Mutations in a nanobody designed against a RelE/ParE family toxin

The target was a RelE/ParE family toxin from a type II toxin-antitoxin system of Prosthecobacter sp., or possibly one domain of it. The site comprised a helical surface, a neighbouring strand and the amino-terminal loop.

Target sequence: MTPITWDDEAKCELNCSALYLAKRGGRELGERFLKEVETAVAGAGNDPARHRKFRRDARKVRVERFPYHVVYWHDEADGSIHIVAIAHTSREPDYWRERVPN

Starting nanobody (VHH) sequence: QVQLVESGGGSVQPGGSLRLSCVVSGYTSKIKAAGWFRQVPGKGLEWVSGILLSLRVAYYADSVKGRFTISQDNAKNTVYLQMNSLKPEDTAMYYCAASEGTFLRLEDYAYWGKGTQVTVSS

All structures and binding outcomes came from prediction, and none was measured. Residues were numbered sequentially along each chain, without an antibody numbering scheme. Each round mutated the template, meaning the best design so far. Initially, the binder's CDR2 loop lay against target Met1, Ile4, Trp6, Lys11 and Glu38, among others, while CDR3 reached helical residues from Ala18 to Leu34.

Round 1 introduced Leu55Lys, which, according to the prediction, made the binder far worse at holding the target. This CDR2 leucine had rested against target Trp6, Val37, Glu38 and Val41, its backbone hydrogen-bonded to Trp6. The variant could not be placed reliably, but a charge probably suited this largely hydrophobic patch poorly.

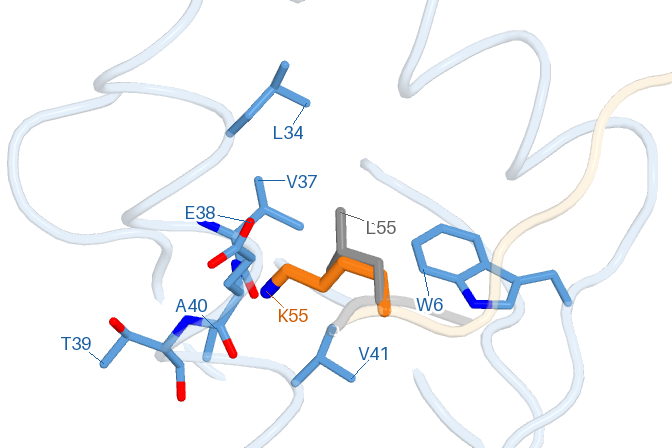
Leu55Lys near target Trp6, Val37, Glu38 and Val41, with the old side chain gray, the new one orange and target residues blue. Each close-up shows one of several predicted models, with close polar atoms joined by dashes; the discussion ignores those that don't recur across predictions.

In round 2, Val57Arg produced weaker predicted binding. The CDR2 valine had contacted target Trp6 and Lys11, whereas arginine met Leu19 in a different binding orientation. A long, positive side chain may have been hard to accommodate beside Lys11.

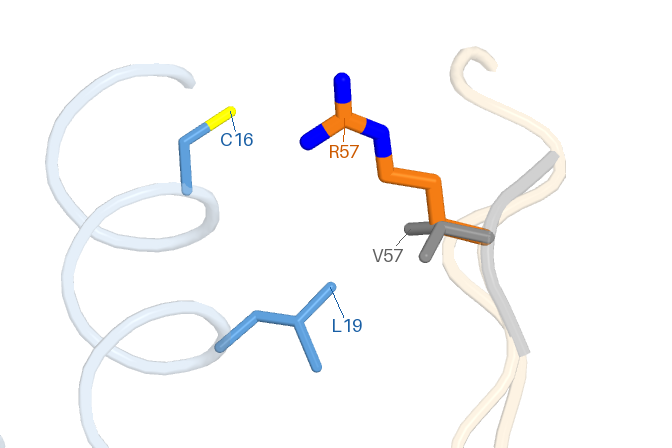
Val57Arg with target Cys16 and Leu19.

The Val57Lys variant of round 3 was predicted to be far less able to bind the target. The valine's contacts with target Trp6 and Lys11 gave way to an uncertain arrangement, again suggesting that length and positive charge were unwelcome here.

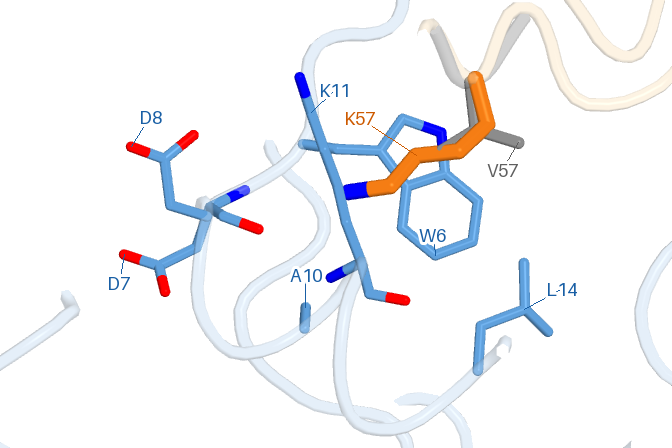
Val57Lys with target Trp6, Lys11 and Leu14.

Adding Arg56Met and Arg105Gln in round 4 was expected to leave binding about the same. Methionine kept the contacts with target Met1 and Ile4 but lost the hydrogen bond to the Thr2 backbone. In CDR3, glutamine removed a positive charge near target Arg27 and only grazed Leu19. The effects may have cancelled, or both may have been small. The starting design remained the template.

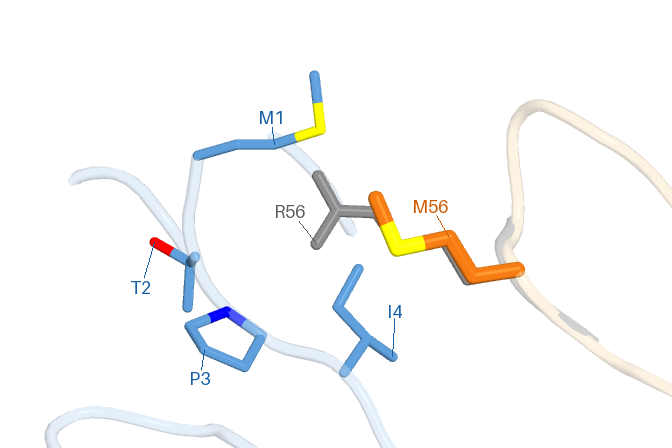
Arg56Met with target Met1, Thr2, Pro3 and Ile4.

In round 5, Ala58Thr made the binder better at holding the target, according to the prediction. This CDR2 position kept its backbone hydrogen bond to target Lys11, and the new hydroxyl bonded to the same residue, plausibly explaining the gain. The variant became the template.

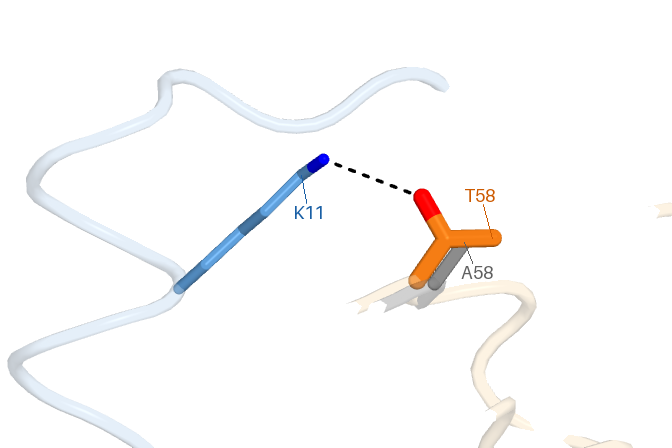
Ala58Thr with target Lys11.

Round 6 combined Leu55Pro and Thr102Ser and produced far weaker computed binding, with no dependable structure. Proline lacks an amide hydrogen and constrains the backbone, so it could have disrupted both the bond to target Trp6 and the surrounding packing. However, Thr102 in CDR3 had bonded to target Glu31 and touched Leu34, so neither mutation could be blamed alone.

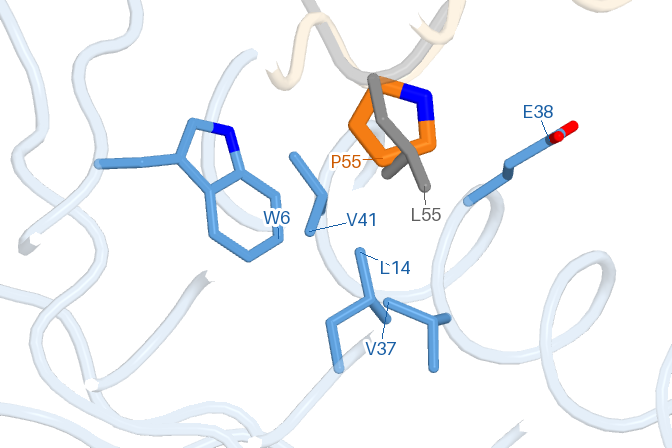
Leu55Pro with target Trp6, Val37, Glu38 and Val41.

The round 7 variant, Tyr59Met with Gly101Ser, was modelled as about equally able to bind. Tyr59 in CDR2 had lain against target Lys11 and Asn15 and bonded to the Lys11 backbone; methionine merely brushed Lys11. Ser101 in CDR3 gained a hydrogen bond to target Arg27, while binder Thr102 lost its bonds to Glu31. Gains and losses may have balanced, and the template was unchanged.

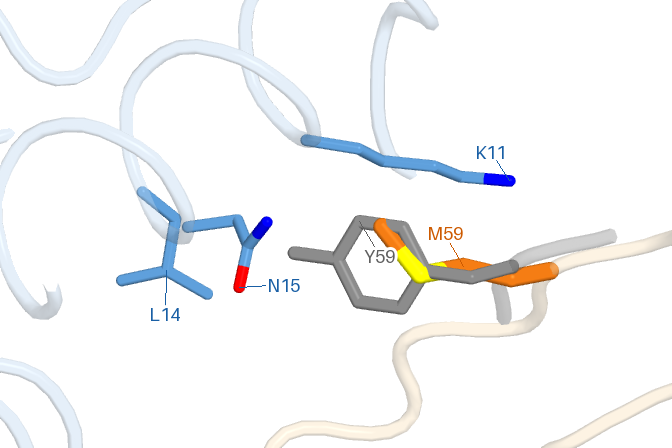
Tyr59Met with target Lys11, Leu14 and Asn15.

Introducing Phe103Ile in round 8 was expected to make little difference to binding, and it was not retained. The CDR3 ring had spanned target Ala18, Leu19, Ala22, Arg27, Gly30 and Glu31, whereas isoleucine reached only Gly30. The contacts did not explain why this loss was tolerated.

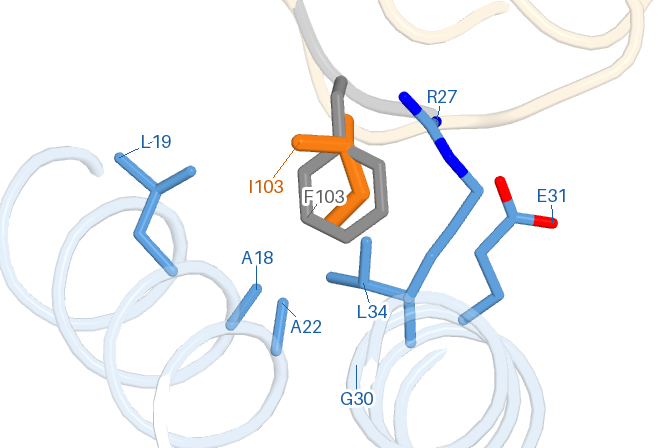
Phe103Ile with target Ala18, Leu19, Ala22, Arg27, Gly30 and Glu31.

Round 9 tested Phe103Lys, which the prediction found worse at holding the target. The ring's packing was replaced by a positive charge near target Arg27. Binder Leu104 gained contact with target Asn15, but the hydrogen bonds from binder Arg56 to Thr2 and from binder Thr102 to Glu31 disappeared. Because isoleucine had been tolerated, charge seemed a likelier cause than loss of the ring.

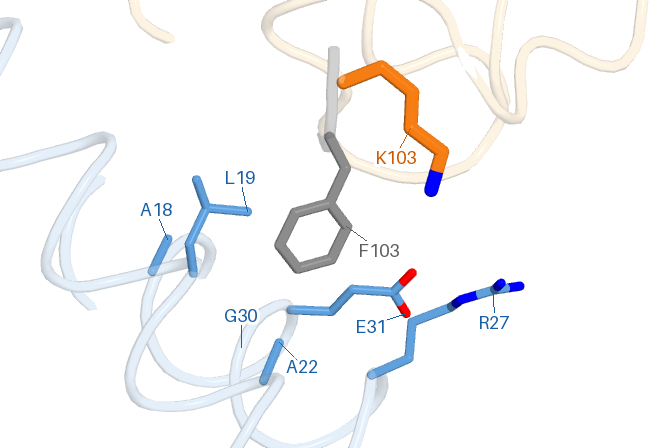
Phe103Lys with target Ala18, Leu19, Arg27 and Glu31.

In round 10, Arg56Gly with Gly101Ser produced weaker predicted binding. Glycine gave up the contacts with target Met1, Thr2 and Ile4 and scarcely reached Trp6. Ser101 again bonded to target Arg27, and binder Thr102 again lost its bonds to Glu31. Comparison with the tolerated Met56 suggested that packing against the amino terminus mattered, although the glycine mutation was not tested alone.

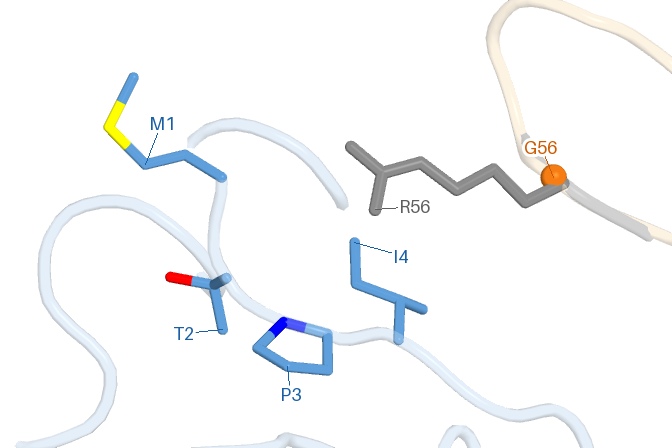
Arg56Gly with target Met1, Thr2, Pro3 and Ile4.

The round 11 variant, Val57Ala with Gly101Ser, was predicted to be better able to bind. Alanine kept contact with target Trp6 but no longer with Lys11. Where glycine had only skimmed target Glu31, serine hydrogen-bonded to both Arg27 and Glu31. Binder Thr102 lost its backbone bond to Glu31, and binder Phe103 its contact with Ala22. The smaller residue at 57 may have let the serine settle more favorably, but neither contribution was isolated. Both mutations entered the template.

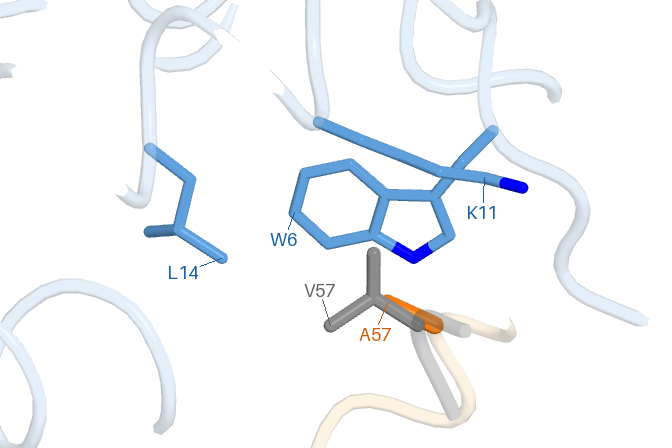
Val57Ala with target Trp6, Lys11 and Leu14.

Adding Thr102Tyr in round 12 was expected to make binding far weaker. Threonine had sat against target Leu34, and the variant yielded no trustworthy complex. The aromatic ring was perhaps too large for the space beside the helix.

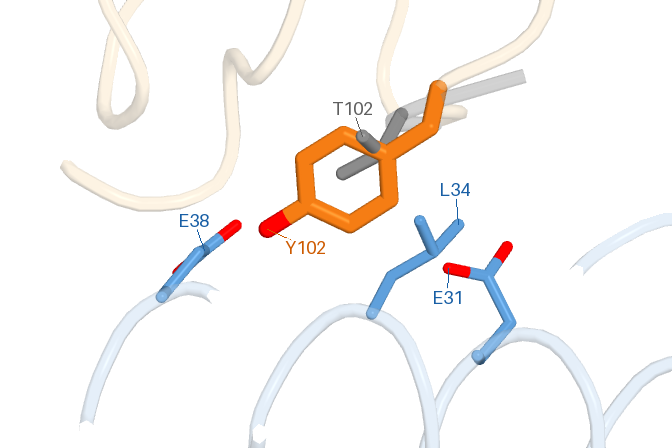
Thr102Tyr with target Glu31, Leu34 and Glu38.

Round 13 paired Thr102Tyr with Tyr109Phe and, according to the prediction, left the binder far worse at holding the target. Its placement was again uncertain. Tyr109 in CDR3 had made no consistent target contact, so removing its hydroxyl presumably did little to offset the bulk near target Leu34.

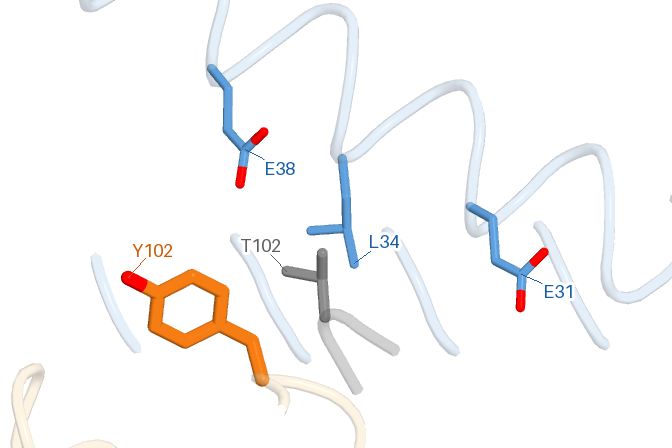
Thr102Tyr in the paired variant, with target Glu31, Leu34 and Glu38.

In round 14, Leu104Met produced essentially unaltered computed binding. Neither side chain at this CDR3 position engaged the target steadily, consistent with a neutral exchange of similar hydrophobic residues. The template kept leucine.

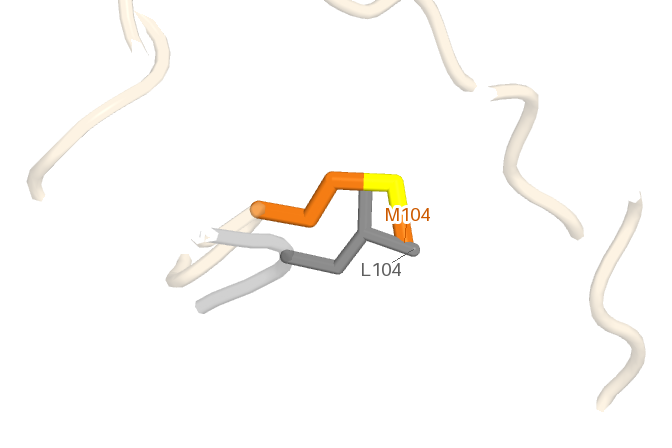
Leu104Met, with no target residue close enough to be drawn.

The Leu52Gln variant of round 15 was predicted to be far better able to bind. The CDR2 leucine had made only marginal contact with target Leu14, whereas glutamine hydrogen-bonded to Asn15. Binder Thr102 also gained a bond to target Glu38, while binder Tyr59 ceased packing against Asn15. Replacing an underused hydrophobic group with an amide that had a polar partner probably helped. This variant became the template.

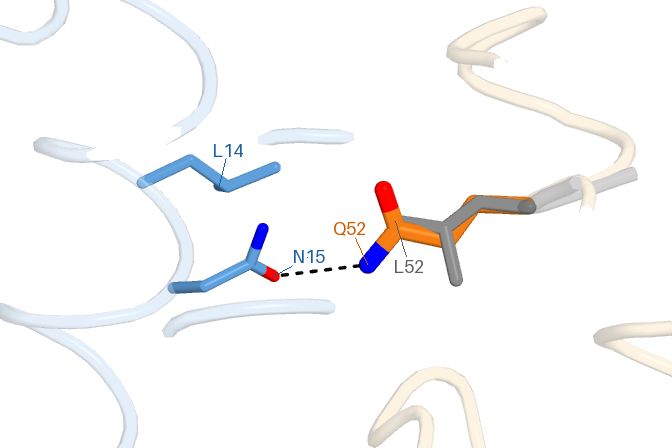
Leu52Gln with target Leu14 and Asn15.

Adding Tyr59Phe and Arg105His in round 16 was expected to make binding far weaker. Phenylalanine touched target Lys11 and Asn15 but lacked the hydrogen bond that tyrosine now made to Asn15. His105 removed the like-charge approach to target Arg27 and made no stable contact. Binder Ser54 exchanged packing against target Glu38 for a hydrogen bond, and binder Leu55 gained contact with Leu14. The missing hydroxyl may have mattered in this template, but methionine had been tolerated at 59 in an earlier one, and the mutations were not separated.

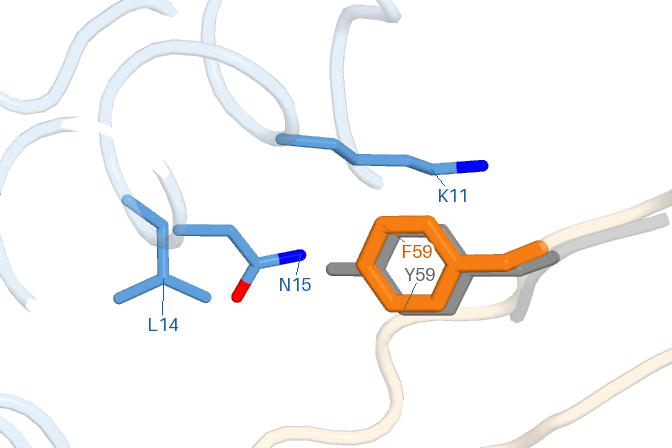
Tyr59Phe with target Lys11, Leu14 and Asn15.

The best design overall came from round 15. It carried Leu52Gln, Val57Ala, Ala58Thr and Gly101Ser, had a confidently modelled interface, and was predicted to bind far better than the starting nanobody.

Final sequence: QVQLVESGGGSVQPGGSLRLSCVVSGYTSKIKAAGWFRQVPGKGLEWVSGIQLSLRATYYADSVKGRFTISQDNAKNTVYLQMNSLKPEDTAMYYCAASESTFLRLEDYAYWGKGTQVTVSS

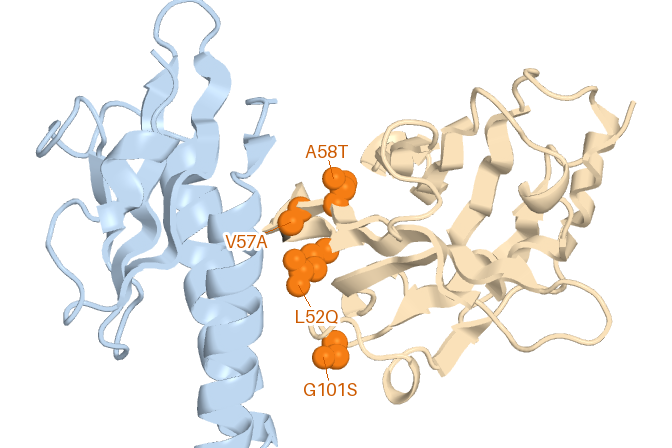
The final complex, with the target pale blue, the binder pale orange and side chains that differ from the start as orange spheres.

Overall, the predictions favored hydrophobic anchors bordered by compact hydrogen-bonding residues. In CDR2, this meant Leu55 against target Trp6, Val37 and Val41, a long side chain at 56 against Met1 and Ile4, and a small one at 57. Gln52, Thr58 and Tyr59 suited the polar surface at target Lys11 and Asn15, although Thr58 retained only its backbone bond in the final model. In CDR3, the favored design placed Ser101 by target Arg27 and Glu31, Thr102 by Leu34 and Glu38, and a hydrophobic residue at 103; binder Asp108, never varied, kept a salt bridge to Arg27. The predictions argued against positive charge at 55, 57 or 103 and a bulky ring at 102. Evidence against Pro55, Gly56 and Phe59 was less direct, because each appeared only alongside another mutation.